The target is a TetR family bacterial regulatory protein from Streptomyces, possibly a single domain of it.

Target sequence: MHWSPSLTEAGVGPGTLYRHFPTREALLAAVLQTRSEELVARRADIAQLSDPSEALRQWLRAMEEYFSAFSGLPEPLMTAAKAQEPDNPLTLPCDTLIATTDEYVRAAQLAGHVRPSVKGYDLFLAAIAVAWISGTGATEEESLGRLRMLVESGYRERDDEA

Starting binder sequence: MTVFEVLRNYLEQLGEYLDAVDRDIDAGEDPEALDAFLNKILDTTNYVEKIVKDNRQFMTEEEIAELYRMMAEHRRRIAELKARL

In silico complex, binder last:
Amino acid sequence: MHWSPSLTEAGVGPGTLYRHFPTREALLAAVLQTRSEELVARRADIAQLSDPSEALRQWLRAMEEYFSAFSGLPEPLMTAAKAQEPDNPLTLPCDTLIATTDEYVRAAQLAGHVRPSVKGYDLFLAAIAVAWISGTGATEEESLGRLRMLVESGYRERDDEA
Amino acid sequence: MTVFEVLRNYLEQLGEYLDAVDRDIDAGEDPEALDAFLNKILDTTNYVEKIVKDNRQFMTEEEIAELYRMMAEHRRRIAELKARL
Repeated sequence: MHWSPSLTEAGVGPGTLYRHFPTREALLAAVLQTRSEELVARRADIAQLSDPSEALRQWLRAMEEYFSAFSGLPEPLMTAAKAQEPDNPLTLPCDTLIATTDEYVRAAQLAGHVRPSVKGYDLFLAAIAVAWISGTGATEEESLGRLRMLVESGYRERDDEA
Repeated sequence: MTVFEVLRNYLEQLGEYLDAVDRDIDAGEDPEALDAFLNKILDTTNYVEKIVKDNRQFMTEEEIAELYRMMAEHRRRIAELKARL
């Protein structure tokens, strides 16, 4: 006798299986995880710096390099960071990076190097934007350098002791 | 895990969903829904290929060849299953 299911079958029906289909966000999160050791090593190197402004600058570059391995795919990261949906597997990695960036920002603010209004989230977004532009391959490194300088002049506290 | 292992495991998981579609065709499940799901698996396979291309520097040529073999097999199976709908 062949079992012939109706439209639904409790616990094992086709709708239940297909609802657990692995998402592109889950794949991207797993791929990002393969690069996490490099980022941890870079953060350890940055921790040896005594200048909070340089530590922040190098952290932003570390994030940029981390994101650039996935050329043309910044949209899922920005969506996850904005929406903070609990079921999105990119939410925790993004929250972690934003929190880490906040730590560097606060240290540089306490030293008087970074404007008080700057948030780690702002610079997290800036790093994604630079990485995305770099990933197109259409922009010269000198131009990317100037873009990074524009971002820095935006967050750097003005020197008023001249 | 390496990026090869992540991509291989993901493609293996897609293969399990192809097995499920095969069984559901035999069980007489809704062909329109199954066709839509096969399209989803195909789109996802194409997305994996894009990631393979972007991450070649982190894999050996042997690993890359294995991933392409798996993707080619999935595309063949999808076409075969669609013909049975």

The structures here are computed models, so every effect on binding is a prediction, not a measurement.

Variant 1 changes the binder's first helix with Val6Tyr/Val21Leu/Asp24Tyr. Val6 rests on the target's Ala30 and Val21 on its Tyr18, while Asp24 touches target Pro14 and hydrogen-bonds to Tyr18. Predicted affinity decreases, so the starting design stays. Tyr6 still meets Ala30, and Tyr24 lies along target Val12 to Leu17, but neither Leu21 nor Tyr24 holds Tyr18. The new contacts may not repay that loss.

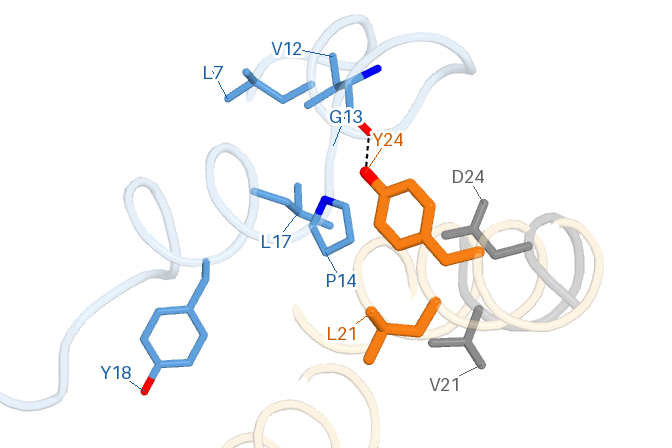
Asp24Tyr and Val21Leu near target Val12, Pro14 and Tyr18, with old side chains gray, new ones orange and target residues blue. Throughout, dashed lines are the polar contacts of just the one model drawn; some don't hold up in repeat predictions, and the text doesn't count them.

Variant 2 is Val3Arg/Tyr47Glu/Asn55Asp. Val3 touches target Thr34, Tyr47 lies against target Arg24, Leu27 and Leu73, and Asn55 only grazes the target. Compared with the start, predicted affinity decreases. Glu47 forms a salt bridge with Arg24 but gives up the leucines. Arg3 hydrogen-bonds to Thr34 yet sits close to the target's Arg35. Charge repulsion and lost nonpolar contact could both contribute.

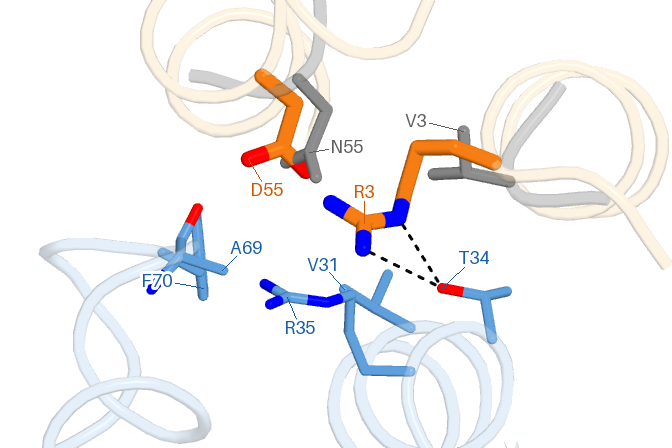
Val3Arg and Asn55Asp beside target Val31, Thr34, Arg35, Ala69 and Phe70.

Variant 3, Val6Trp/Tyr10Trp/Leu34Phe, enlarges residues that touch target Ala30, Pro22 and Leu27, and Tyr18, respectively. Tyr10 also hydrogen-bonds to the target backbone at Pro22 and Thr23. Predicted affinity decreases sharply, and the changes are dropped. The model cannot place this binder reliably, so its contacts cannot be read. Crowding by the larger rings is plausible but unconfirmed.

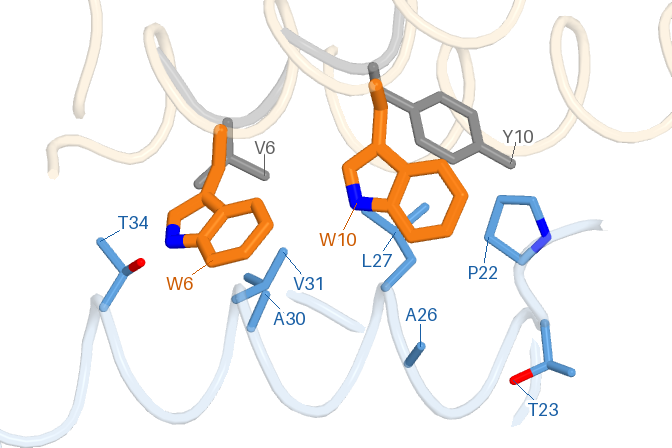
Tyr10Trp and Val6Trp with target Pro22, Thr23, Leu27 and Ala30.

In variant 4, Val21Asn/Val48Phe/Asn55Met replaces a valine on target Tyr18, another that brushes target Leu27, and the lightly engaged Asn55. Predicted affinity is essentially unchanged, and the start remains the best design so far. Met55 reaches target Val31, but Asn21 leaves Tyr18, Phe48 adds little, and the binder's Tyr47 slips off Leu27. Gains and losses may cancel.

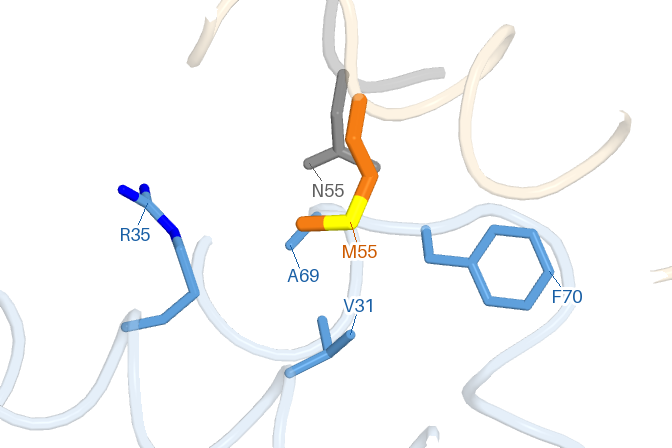
Asn55Met among target Val31, Arg35, Ala69 and Phe70.

Variant 5 carries Val3Arg/Asp24Glu/Ala27Lys. Val3 touches target Thr34, Asp24 holds target Pro14 and Tyr18, and Ala27 has no lasting contact. The result is a decrease in predicted affinity, so nothing is kept. Arg3 again approaches the target's Arg35, which now loses contact with binder Phe58. Glu24 has the same charge as aspartate, but the longer side chain misses the Tyr18 hydrogen bond. Either effect could be responsible.

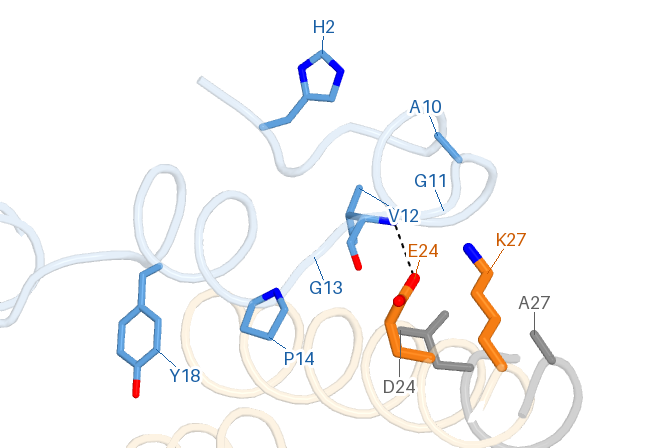
Asp24Glu and Ala27Lys near target Val12, Gly13, Pro14 and Tyr18.

Variant 6 adds hydrophobic bulk through Val3Leu/Val6Phe/Asp43Leu. The valines sit on target Thr34 and Ala30, and Asp43 skims target Arg24. Predicted affinity decreases relative to the start. Leu3 keeps Thr34, Phe6 extends to target Leu27, and Leu43 finds no steady partner. These contacts do not explain the result, although every variant with a ring at binder position 6 has fared poorly.

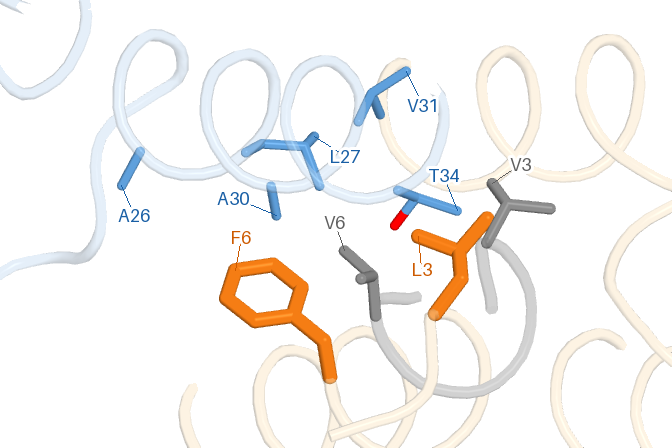
Val6Phe and Val3Leu against target Leu27, Ala30 and Thr34.

Variant 7 is Tyr10Arg/Arg23Lys/Tyr47Phe. Tyr10 contacts target Pro22, Thr23 and Leu27, Arg23 makes no regular contact, and Tyr47 covers target Arg24, Leu27 and Leu73. Predicted affinity increases, making this the best design so far, and all three changes carry forward. Arg10 loses the backbone hydrogen bonds but still lies on Pro22 and Leu27, as arginine's long carbon chain allows. Phe47 adds target Leu28 to its partners, while Lys23 hardly reaches the target. Fuller coverage of the leucines may help, though no change is tested alone.

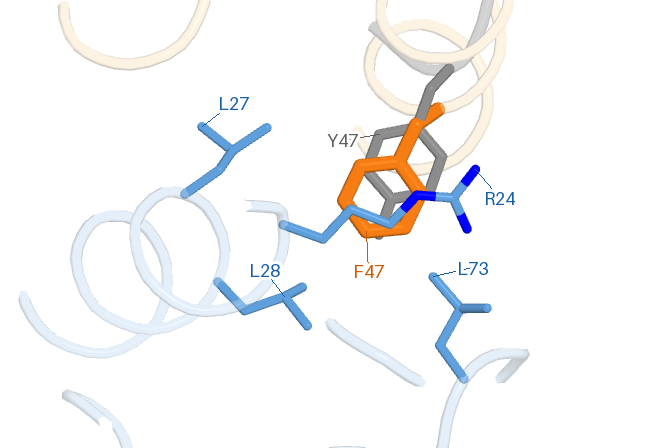
Tyr47Phe with target Arg24, Leu27, Leu28 and Leu73.

Variant 8 applies Tyr17Val/Ile51Trp/Phe58Ile to that design. Tyr17 spans target Leu17, Phe21 and Pro22 and hydrogen-bonds to the His20 backbone. Ile51 sits on target Leu27, Leu28 and Val31, and Phe58 on target Arg35. Predicted affinity decreases, so variant 7 stands. The binder shifts, with Trp51 and Ile58 meeting target Phe70 and Val17 scarcely reaching the surface. Valine probably cannot replace the tyrosine's broad contact, and tryptophan may be too large to settle against the leucines.

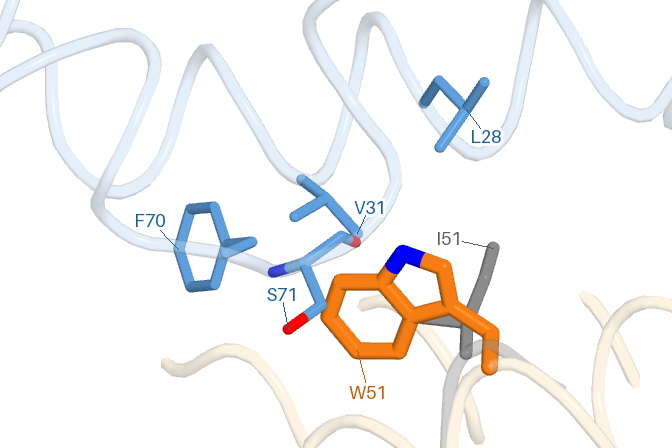
Ile51Trp near target Leu28, Val31, Phe70 and Ser71, with the old binder superimposed on the new pose.

Variant 9, Val3Phe/Phe47Asp/Phe58Tyr, alters the residues on target Thr34, on target Arg24 and its neighboring leucines, and on target Arg35. Predicted affinity holds about level, and variant 7 is retained. Asp47 trades its packing for a salt bridge with Arg24, Tyr58 hydrogen-bonds to target Arg35 and Glu38, and Phe3 moves onto target Val31. These gains may offset the lost leucine contacts, so a ring at position 47 does not appear indispensable.

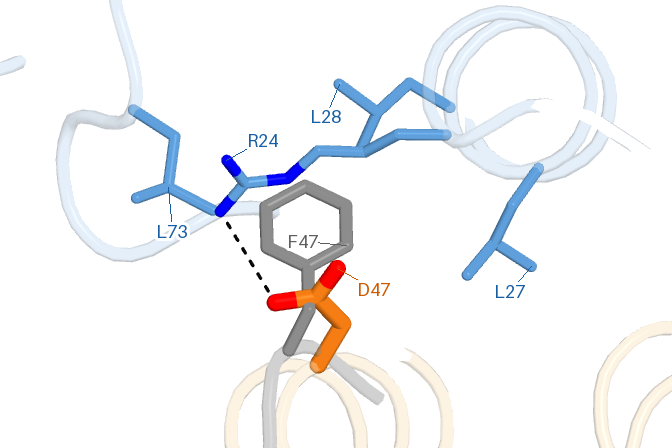
Phe47Asp beside target Arg24, Leu27, Leu28 and Leu73.

Variant 10 brings Arg10Glu/Phe37Ile/Asn55Lys. Arg10 lies on target Pro22 and Leu27, Phe37 bridges target Tyr18 and Phe21, and Asn55 now touches target Ala69. A large decrease in predicted affinity follows, and the variant is set aside. Glu10 keeps the same partners, but Ile37 loses Phe21. Lys55 hydrogen-bonds to the Ala69 backbone while bringing positive charge close to the target's Arg35. That repulsion and the lost aromatic contact are both plausible costs.

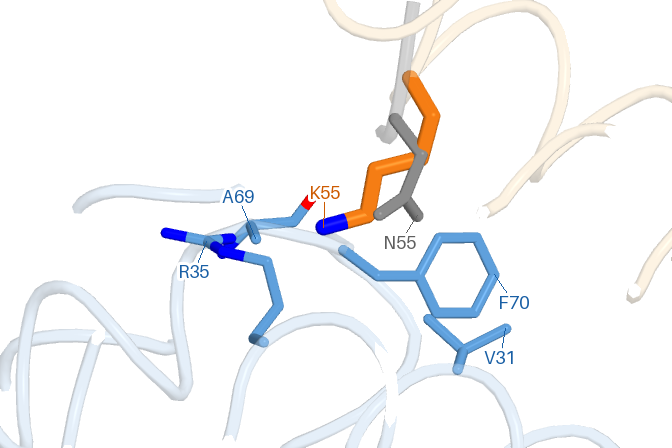
Asn55Lys near target Val31, Arg35, Ala69 and Phe70.

Variant 11 makes the changes Thr44Met/Asp54Ser/Asn55Leu. Thr44 touches target Phe21, Asp54 and Asn55 both meet target Ala69, and Asp54 hydrogen-bonds to target Ser71. Predicted affinity barely moves, leaving variant 7 in place. Met44 extends to target Thr23 and Arg24, and Leu55 reaches target Phe70. Ser54 bonds to the Ala69 backbone in place of Ser71, and binder Phe47 loses target Leu28. The contacts seem to be rearranged without net benefit.

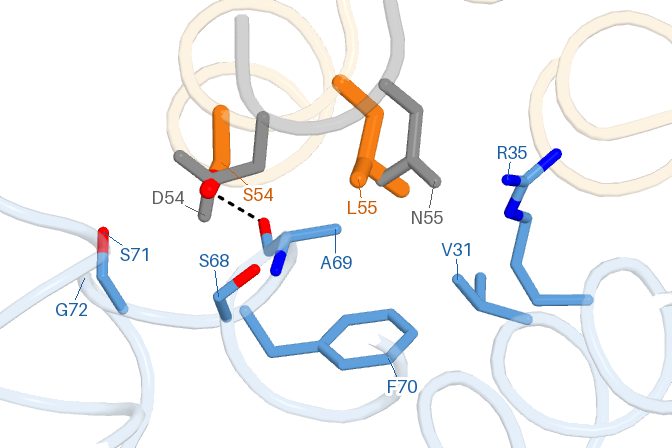
Asp54Ser and Asn55Leu with target Ala69, Phe70 and Ser71.

Variant 12 is Arg10Tyr/Thr44Asp/Phe47Tyr. Arg10 covers target Pro22 and Leu27, Thr44 touches target Phe21, and Phe47 lies on target Arg24 and the leucines. Here predicted affinity increases, and this becomes the best design so far. Asp44 keeps Phe21 and forms a salt bridge with Arg24, which also hydrogen-bonds to the backbone of binder Asp43. Tyr10 keeps its position's partners, and Tyr47 keeps all but target Leu73. Because both tyrosines restore starting residues, Asp44 is the likeliest contributor, though it is not isolated. Unlike an acid at position 47, it pairs with Arg24 while leaving a ring on the leucines.

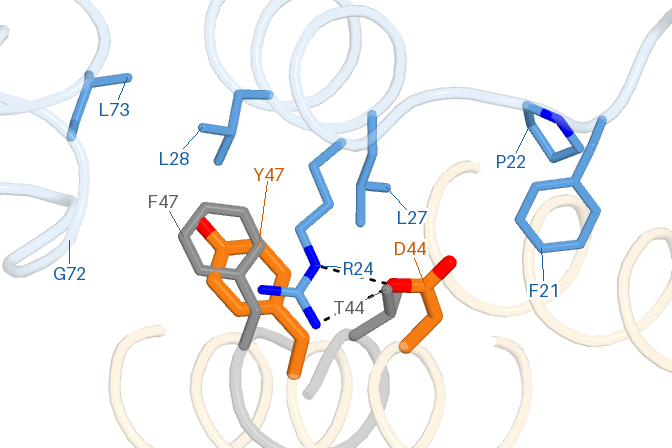
Phe47Tyr and Thr44Asp around target Phe21, Arg24, Leu27 and Leu28.

Variant 13 builds on it with Glu29Asp/Ala33Trp/Lys50Asp, at positions that currently have no consistent target contact. Predicted affinity increases, and all three changes join the best design so far. Trp33 settles against target Tyr18 and Asp50 against target Phe70, while Asp29 stays clear and binder Asp44 loses target Phe21. The tryptophan probably helps bury Tyr18, and replacing lysine with aspartate may suit a surface bearing arginines. Their separate shares are unknown.

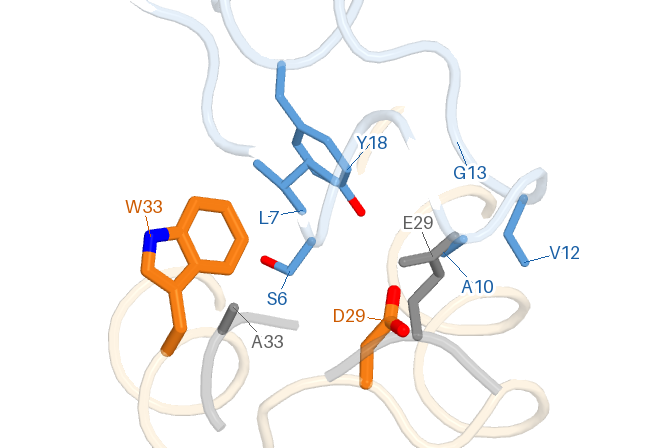
Ala33Trp and Glu29Asp near target Leu7, Val12 and Tyr18.

Variant 14 tests Tyr10Phe/Asp24Asn/Phe37Leu. Tyr10 rests on target Pro22 and Leu27, Asp24 hydrogen-bonds to target Tyr18, and Phe37 touches both Tyr18 and target Phe21. There is no clear change in predicted affinity, so variant 13 stays. Phe10 keeps the same partners, suggesting the hydroxyl is dispensable. Asn24, Leu37 and the binder's Tyr17 and Trp33 all lose contact with Tyr18. The contacts do not explain why this costs so little, which cautions against treating any one Tyr18 contact as essential.

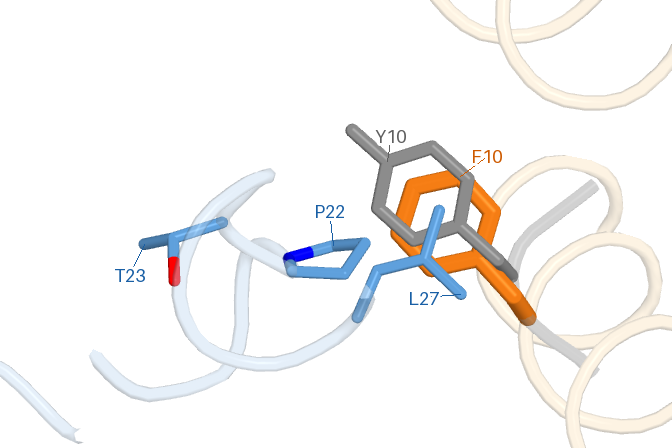
Tyr10Phe beside target Pro22, Thr23 and Leu27.

Variant 15 is Leu7Phe/Lys23Gln/Ala27Ser. Leu7 lightly brushes target Leu27 and Val31, and the other two make no sustained contact. Against variant 13, predicted affinity decreases. Phe7 presses on Leu27 and Val31, but the binder shifts: its Tyr17 and Asp24 lose interactions with target Tyr18, and its Tyr47 leaves target Leu28. The larger ring may improve its own packing by pushing the rest of the interface out of position.

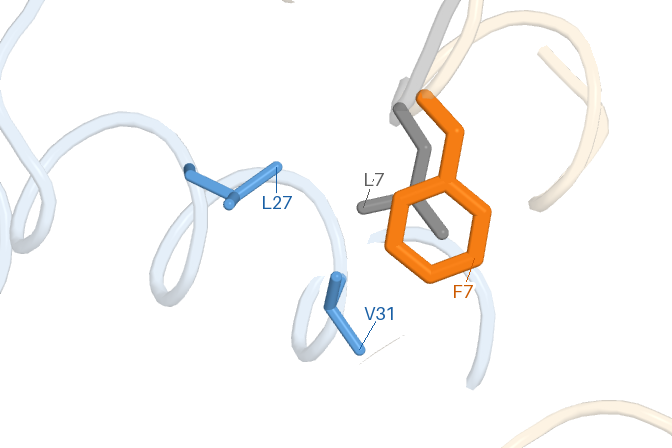
Leu7Phe against target Leu27 and Val31.

The best design overall is variant 13, which differs from the start by Arg23Lys/Glu29Asp/Ala33Trp/Thr44Asp/Lys50Asp. Its predicted affinity is far higher, and its interface is modeled with confidence.

Final binder sequence: MTVFEVLRNYLEQLGEYLDAVDKDIDAGDDPEWLDAFLNKILDDTNYVEDIVKDNRQFMTEEEIAELYRMMAEHRRRIAELKARL

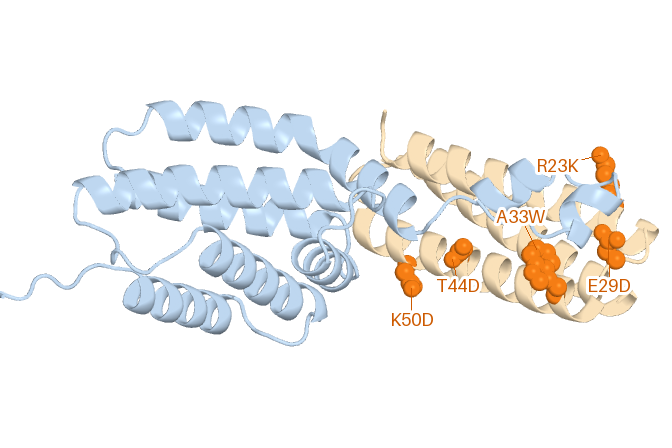
The final complex, with the target pale blue, the binder pale orange and side chains that differ from the start as orange spheres.

The predictions favor a binder that surrounds the target's Tyr18, Phe21 and Pro22 with aromatic and other nonpolar side chains. Binder Tyr17, Trp33 and Phe37 supply rings, supported by Leu14 and Ile41. Asp24 adds a hydrogen bond to Tyr18, although one variant does about as well without it. Binder position 10 accepts tyrosine, phenylalanine or arginine across target Pro22 and Leu27.

On the neighboring patch, the models favor a ring at binder position 47 over the target's leucines, isoleucine at 51, and aspartate at 44 to pair with target Arg24. Binder Asp50 and Asp54 meet target Phe70, Asp54 also bonds to target Ser71, and Phe58 lies against target Arg35.

The predictions argue against positive charge at binder positions 3 and 55, close to target Arg35. They also disfavor added rings at positions 6 and 7, tryptophan at 10 or 51, and a small side chain at 17. Since every variant combines changes, these preferences are inferences, best supported where a pattern recurs.